Researcher: The target is a DUF600 family protein from Gammaproteobacteria: MSDQALYQKIGQLLVDAGPSNAREIVVRAELFSEGDGGKYEFDYIDNGGVLDWFTPDGRAVGDLTELLVQLRDYFLINDLTAGKGAWSGCEISLAVDKMKLGIKFNYDE

The starting nanobody is: EVQLVESGGGLVQAGGSLRLSCAASGFTGDIEEEDWYRQAPGKQRVVVASIPNDGPIRYSNSVKGRFTISRDNAKNTVYLQMNSLKPEDTAVYYCAALVIDSPTGTFFLYWGQGTQVTVSS

The two are predicted to dock like this:
């Protein structure tokens, strides 16, 4: 699966999992090194600009973890880490009304 | 230390049954949901059954009517009863748990190591 296809799937997943009044969704993810899970924070900004957090359904978190593991593998296979090794986490920002997704990758140790 | 340990996999003929178990230990937060996923060779891991702490049990269309997820809270164990097995059910089966640390609003997703199910024709 291409990285573009992975980004599209991540974006749609977050729209489906997020609150109906979310204007922006922010996810902070840290993947376990063995790919056997992750640590997550799920936040959103509502239509009034208020920051809150939400509880995603567990299937959404499992699906997100699988997509992020695949994206990390994609980076390693295609030598896209600029010598830093596998990224350990990311911050995902989704502007819901525009379906515009951004990801900042974290390379810790 | 959180651990999810699957068991009950094996080789079975089409039309047969297997019961998978997922024993959970070491959790420090509240379990929000437990799921069964499967991964067929060369494919992505996909959910087949979900048992949330509060809410309806859900199944994928491919297993509905044949698989039953259940939980024994006294044993901290989730089960997947698989009946009328087909060759296309051949996969590594993973249990998953979504745990919340309510004071911080942090979620942890854990998968077990998986158990192989092979259905021969």
């Amino acid at each position: 699966m291409s990285d573009q296809a992975l980004y599209q799937k991540i974006g749609q997943l977050l729209v489906d999992a997020g609150p109906s009044n979310a204007r922006e969704i922010v996810v902070r993810a840290e993947l376990f090194s063995e790919g056997d899970g992750g640590k997550y924070e799920f936040d959103y900004i509502d239509n009034g600009g208020v920051l809150d957090w939400f509880t995603p359904d567990g299937r959404a978190v499992g699906d997100l973890t699988e997509l992020l593991v695949q994206l990390r593998d994609y980076f390693l296979i295609n030598d896209l880490t600029a010598g830093k090794g596998a990224w350990s986490g990311c911050e995902i920002s989704l502007a819901v009304d525009k379906m515009k997704l951004g990801i900042k990758f974290n390379y810790d140790e | 230390e959180v651990q999810l340990v699957e068991s009950g996999g094996g080789l079975v003929q089409a039309g047969g049954s297997l019961r998978l178990s997922c024993a959970a230990s070491g959790f420090t937060g509240d379990i929000e949901e437990e799921d069964w996923y499967r991964q067929a060779p060369g494919k992505q891991r996909v959910v087949v059954a979900s048992i949330p702490n509060d809410g309806p049990i859900r199944y994928s269309n491919s297993v509905k009517g044949r698989f039953t997820i259940s939980r024994d809270n006294a044993k901290n164990t989730v089960y997947l009863q698989m009946n009328s097995l087909k060759p296309e059910d051949t996969a590594v089966y993973y249990c998953a748990a979504l745990v919340i640390d309510s004071p911080t609003g942090t979620f942890f997703l854990y998968w077990g190591q998986g158990t192989q199910v092979t259905v021969s024709s």

All structures and outcomes here are computed predictions rather than measurements, and real binding may differ.

The first step is D35Q+R58I+Y110A. Binder Asp35 grazes target Gly58 and Arg59, Arg58 rests against target Arg59, and Tyr110 against target Phe32. Is association less stable?

Modeller: Yes, it is predicted to be far less stable, so the start remains the running best. Gln35 hydrogen-bonds to target Gly58, but Ile58 loses steady contact and Ala110 hardly reaches target Phe32. Lost aromatic packing may contribute.

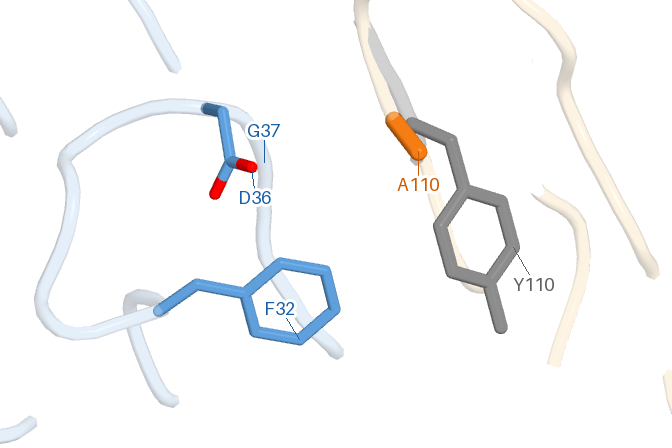
Y110A near target Phe32, Asp36 and Gly37, with the old side chain gray, the new one orange and target residues blue. Only one of the repeated predictions is pictured each time, with dashes for its possible hydrogen bonds; a bond that most other predictions lack is treated as absent in the text.

Researcher: Binder Phe108 lies against target Lys39. Should F108Y enhance or reduce affinity?

Modeller: Neither is expected, and it is dropped. Tyrosine keeps that contact, so its hydroxyl seems to add little.

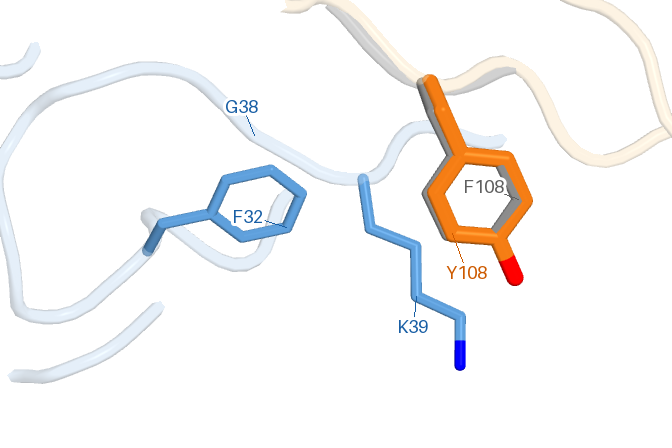
F108Y near target Phe32, Gly38 and Lys39.

Researcher: Binder Gly105 brushes target Tyr40, Glu41 and Trp53. Is G105K beneficial, detrimental or neutral?

Modeller: Beneficial in the prediction, making a new running best. Lysine settles against target Trp53, whose ring plausibly suits a long, positively charged side chain.

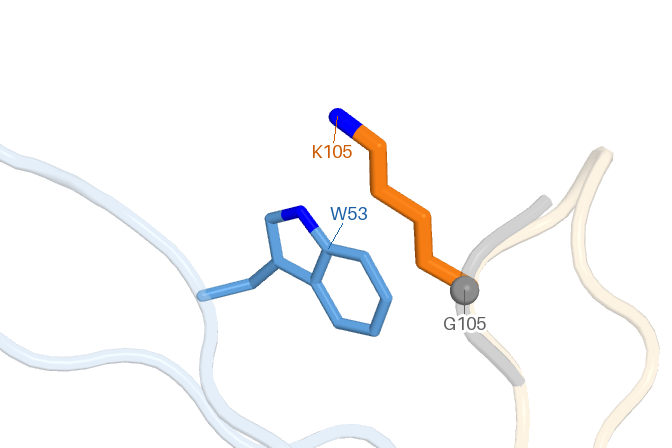
G105K near target Trp53.

Researcher: Next is S102Y+F107A+F108Y. Binder Ser102 has no steady partner, Phe107 touches target Phe42, Trp53, Thr55 and Pro56, and Phe108 meets target Lys39. Is the complex destabilized?

Modeller: No, modelled association becomes more stable, and all three carry forward. Tyr102 reaches target Trp53, while Ala107 gives up the ring's packing but keeps its backbone hydrogen bond to target Tyr40. Binder Ile100 gains target Thr55. The loop may fit better, though no single substitution can be credited.

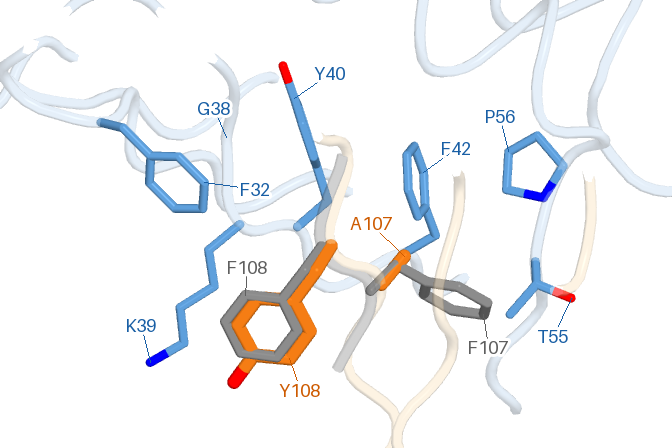
F107A+F108Y near target Lys39, Tyr40, Phe42, Thr55 and Pro56.

Researcher: Binder Thr106 touches target Lys39. What should T106V do to affinity?

Modeller: Little change is expected, so threonine stays. Valine touches target Lys39 and Glu41, charged neighbors that probably offer a nonpolar group little.

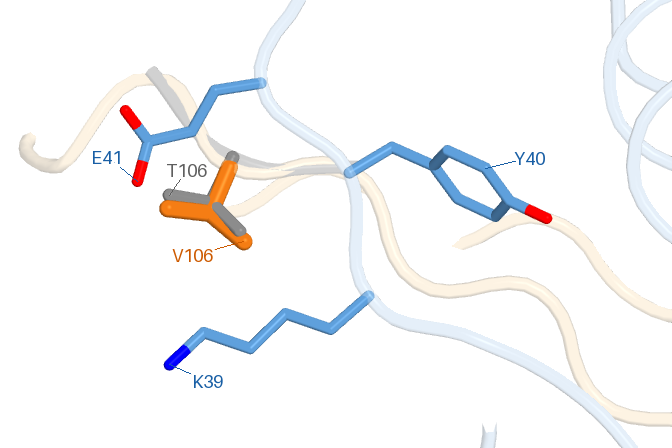
T106V near target Lys39, Tyr40 and Glu41.

Researcher: In E33F+R58D+A107Y, binder Glu33 hydrogen-bonds to the backbone of target Gly58 and Arg59, Arg58 touches target Arg59, and Ala107 pairs with target Tyr40. Which label fits?

Modeller: Strongly detrimental, as computed; none is kept. Tyr107 gains broad packing around target Phe42 and Pro56, but Phe33 lacks glutamate's hydrogen bonds and Asp58 has no steady contact. Those losses may outweigh the packing.

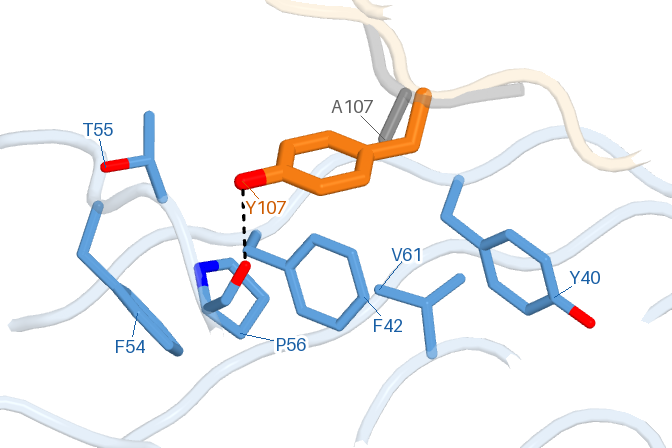
A107Y near target Tyr40, Phe42, Thr55, Pro56 and Val61.

Researcher: Binder Arg58 meets target Arg59, Ile100 meets target Trp53 and Thr55, and Leu109 meets target Val61, Gly62 and Thr65. Does R58D+I100V+L109I weaken association?

Modeller: No, predicted stability is about the same, and the running best stands. Asp58 forms a salt bridge with target Arg59, Val100 keeps both partners, and Ile109 adds strand contacts. Binder Arg45 loses a backbone hydrogen bond to target Glu66, possibly offsetting these gains.

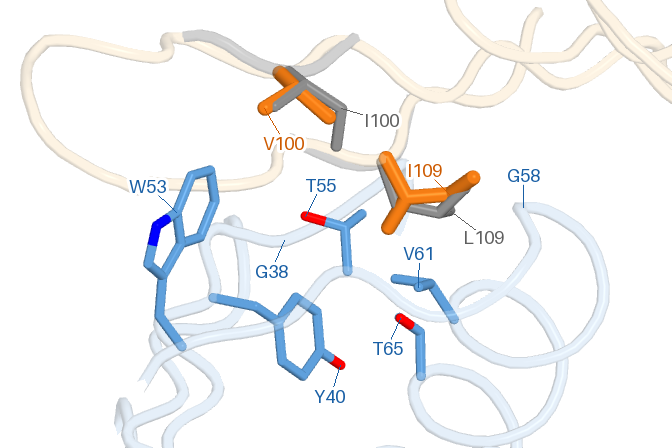
I100V+L109I near target Gly38, Trp53, Thr55, Val61 and Thr65.

Researcher: Binder Ser50 skims target Arg59, while Leu98 and Leu109 cover the target helix around Val61. Would S50W+L98S+L109T raise or lower affinity?

Modeller: A large reduction is expected, so it is discarded. Trp50 reaches target Arg59, but Ser98 loses target Val61 and Thr109 loses target Gly62 and Thr65. Small polar residues probably cover this helix poorly.

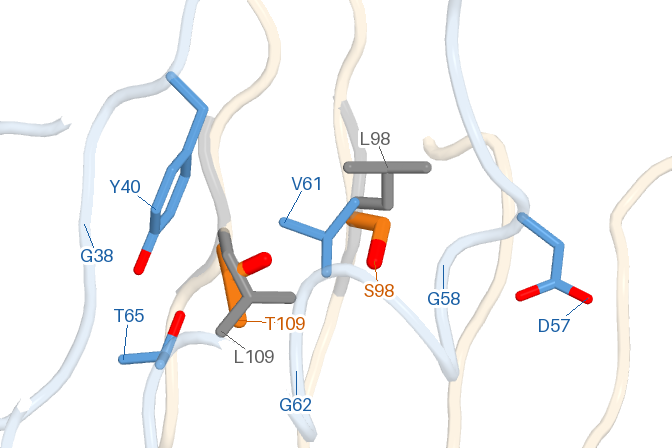
L98S+L109T near target Gly58, Val61, Gly62 and Thr65.

Researcher: How would you label R58I+T106P+L109I? Binder Arg58, Thr106 and Leu109 touch the target's Arg59, Lys39 and helix, respectively.

Modeller: Strongly detrimental in the model, and not kept. Those contacts persist, though binder Ile100 loses target Trp53. Proline may distort the loop, but the contacts hardly explain so large a drop.

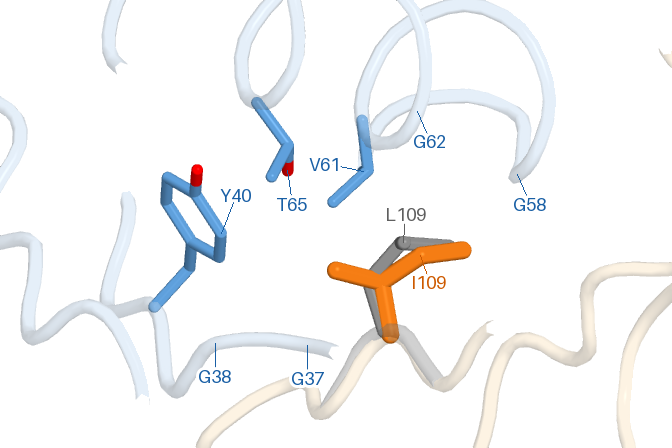
L109I near target Gly38, Tyr40, Val61 and Thr65.

Researcher: Binder Glu32 and Asn53 lack steady contacts, and Leu98 touches target Gly58 and Val61. Does E32D+N53D+L98F loosen the complex?

Modeller: No, computed stability is similar, so nothing carries forward. Neither aspartate engages the target, and Phe98 apparently does leucine's job with the same partners.

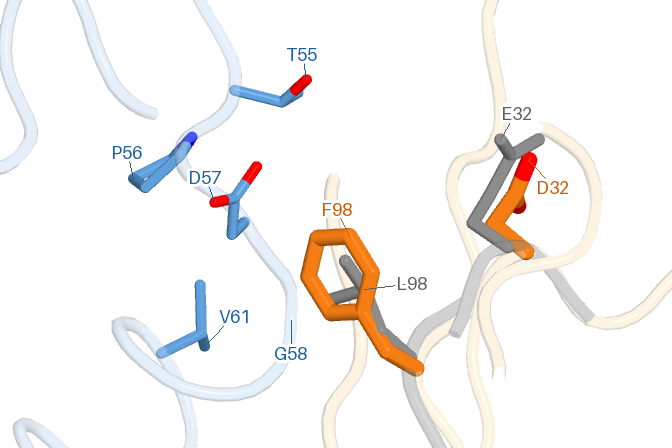
E32D+L98F near target Asp57, Gly58 and Val61.

Researcher: Binder Asp35 hydrogen-bonds to the backbone of target Arg59, a residue that binder Ser50 grazes and Arg58 touches. Is D35P+S50V+R58M affinity-enhancing or reducing?

Modeller: It is expected to be reducing, and is dropped. Val50 and Met58 stay near target Arg59, but Pro35 rests on target Gly58 without a hydrogen bond. Binder Glu33 also loses its bond to target Arg59, suggesting weaker polar anchoring.

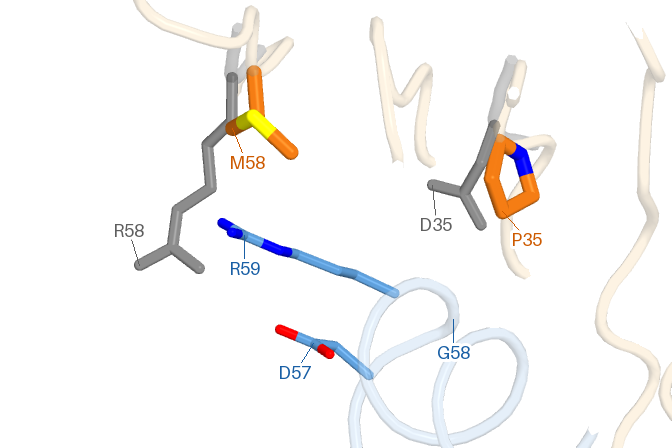
D35P+R58M near target Asp57, Gly58 and Arg59.

Researcher: Binder Lys105, Tyr108 and Tyr110 touch target Trp53, Lys39 and Phe32, respectively. Does K105R+Y108R+Y110T help or hurt?

Modeller: The prediction is neutral, leaving the running best unchanged. Arg105 keeps target Trp53. Thr110 nearly loses target Phe32, but Arg108 now leans on that ring, perhaps compensating.

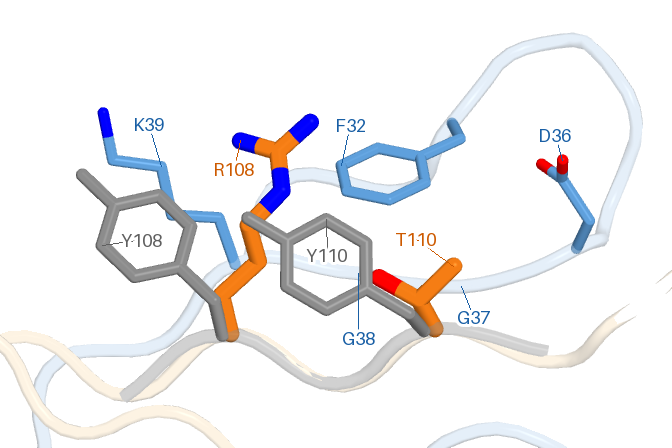
Y108R+Y110T near target Phe32, Asp36 and Lys39.

Researcher: Does L98F alone, where binder Leu98 meets target Gly58 and Val61, destabilize association?

Modeller: No, predicted stability is about the same, and leucine stays. Phenylalanine keeps both contacts, suggesting room for either hydrophobic side chain.

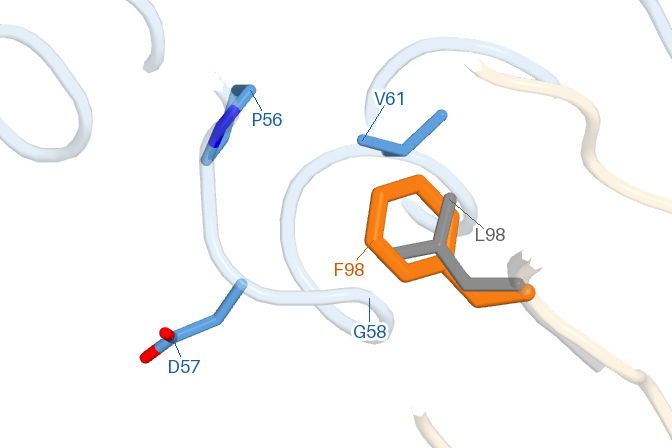
L98F near target Gly58 and Val61.

Researcher: Binder Glu33 bonds to the backbone of target Gly58 and Arg59, close to the target's negatively charged Asp57. Should E33R enhance or reduce affinity?

Modeller: It is expected to reduce it greatly, so glutamate stays. Arginine gains a salt bridge with target Asp57 but loses both backbone bonds. Exposed amides at a helix's start favor an acceptor such as glutamate, which likely matters more here than pairing charges.

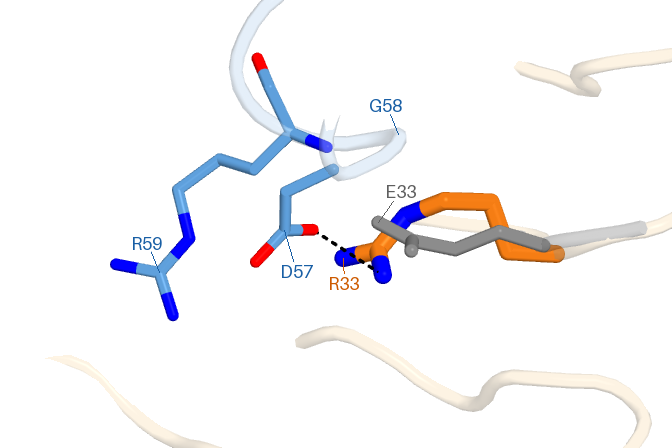
E33R near target Asp57, Gly58 and Arg59.

Researcher: Binder Lys105 lies on target Trp53. Which label suits K105R alone?

Modeller: Neutral, by prediction, so lysine remains. Arginine lies on the same ring, and either long cation seems adequate.

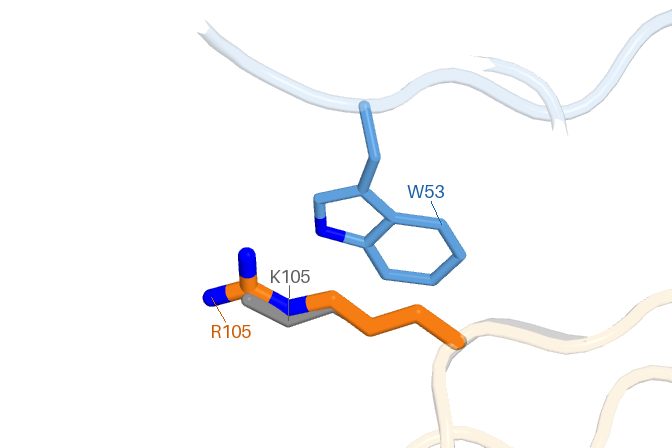
K105R near target Trp53.

Researcher: Binder Gly29 has no steady contact, Ile100 touches target Trp53 and Thr55, and Thr104 grazes target Glu41. Does G29L+I100V+T104V make association less stable?

Modeller: No, it is predicted to become more stable, giving a new running best. The contacts are essentially unchanged and do not explain the gain.

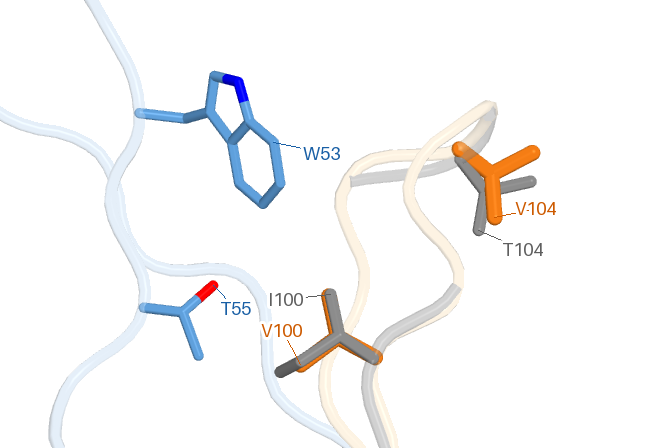
I100V+T104V near target Trp53 and Thr55.

Researcher: Binder Ser50 skims target Arg59, Tyr102 touches target Trp53, and Leu109 covers target Val61, Gly62 and Thr65. How should S50K+Y102E+L109V affect affinity?

Modeller: A reduction is expected, so it is dropped. Lys50 forms salt bridges with target Asp63 and Glu66, but the binder shifts. Glu102 scarcely reaches target Trp53, and Val109 loses target Val61 and Gly62. The new charge pairs probably cannot replace that packing.

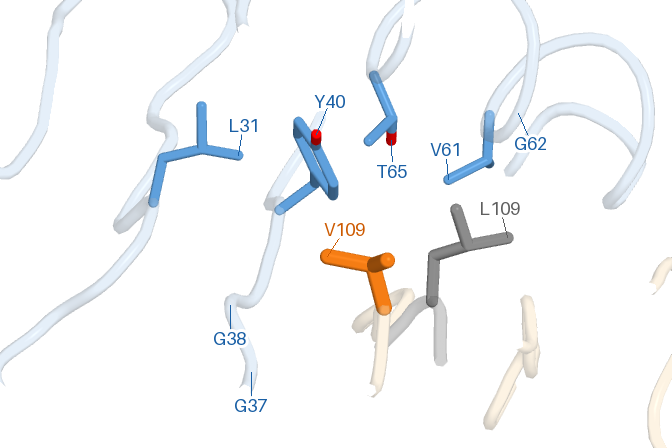
L109V near target Gly38, Val61, Gly62 and Thr65.

Researcher: Which design is best overall?

Modeller: The one carrying G29L+I100V+S102Y+T104V+G105K+F107A+F108Y, predicted to be far better than the start, with a confidently modelled interface: EVQLVESGGGLVQAGGSLRLSCAASGFTLDIEEEDWYRQAPGKQRVVVASIPNDGPIRYSNSVKGRFTISRDNAKNTVYLQMNSLKPEDTAVYYCAALVVDYPVKTAYLYWGQGTQVTVSS

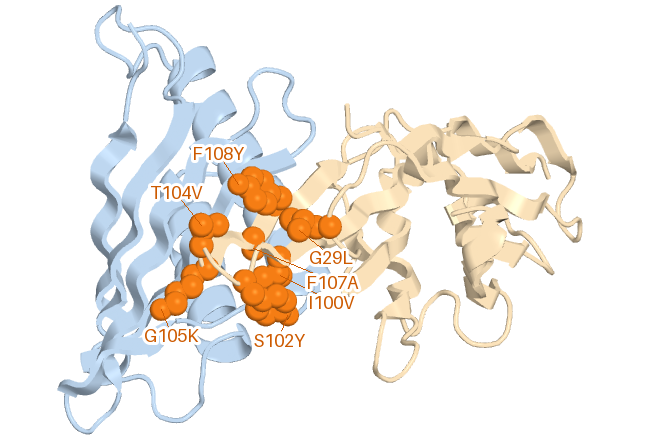
The whole final complex, with the target pale blue, the binder pale orange and side chains that differ from the start as orange spheres.

Researcher: What does this target want from a binder?

Modeller: The predictions favor backbone pairing from binder positions 107, 109 and 111 to target Tyr40, Gly38 and Asp36, with alanine sufficient at 107 in this loop. They favor sizable hydrophobic residues at binder 98 and 109 against the helix. Around target Trp53, they favor lysine or arginine at binder 105, alongside Val100 and Tyr102.

The favored polar anchors are binder Glu33 and Asp35 at the helix's start, with framework Tyr37 bonding to target Arg59 and Asp63, and Arg45 pairing with target Glu66. The predictions argue against trading Glu33's hydrogen bonds for a salt bridge and, less certainly because substitutions came together, against shrinking the two leucines or putting isoleucine at binder 58.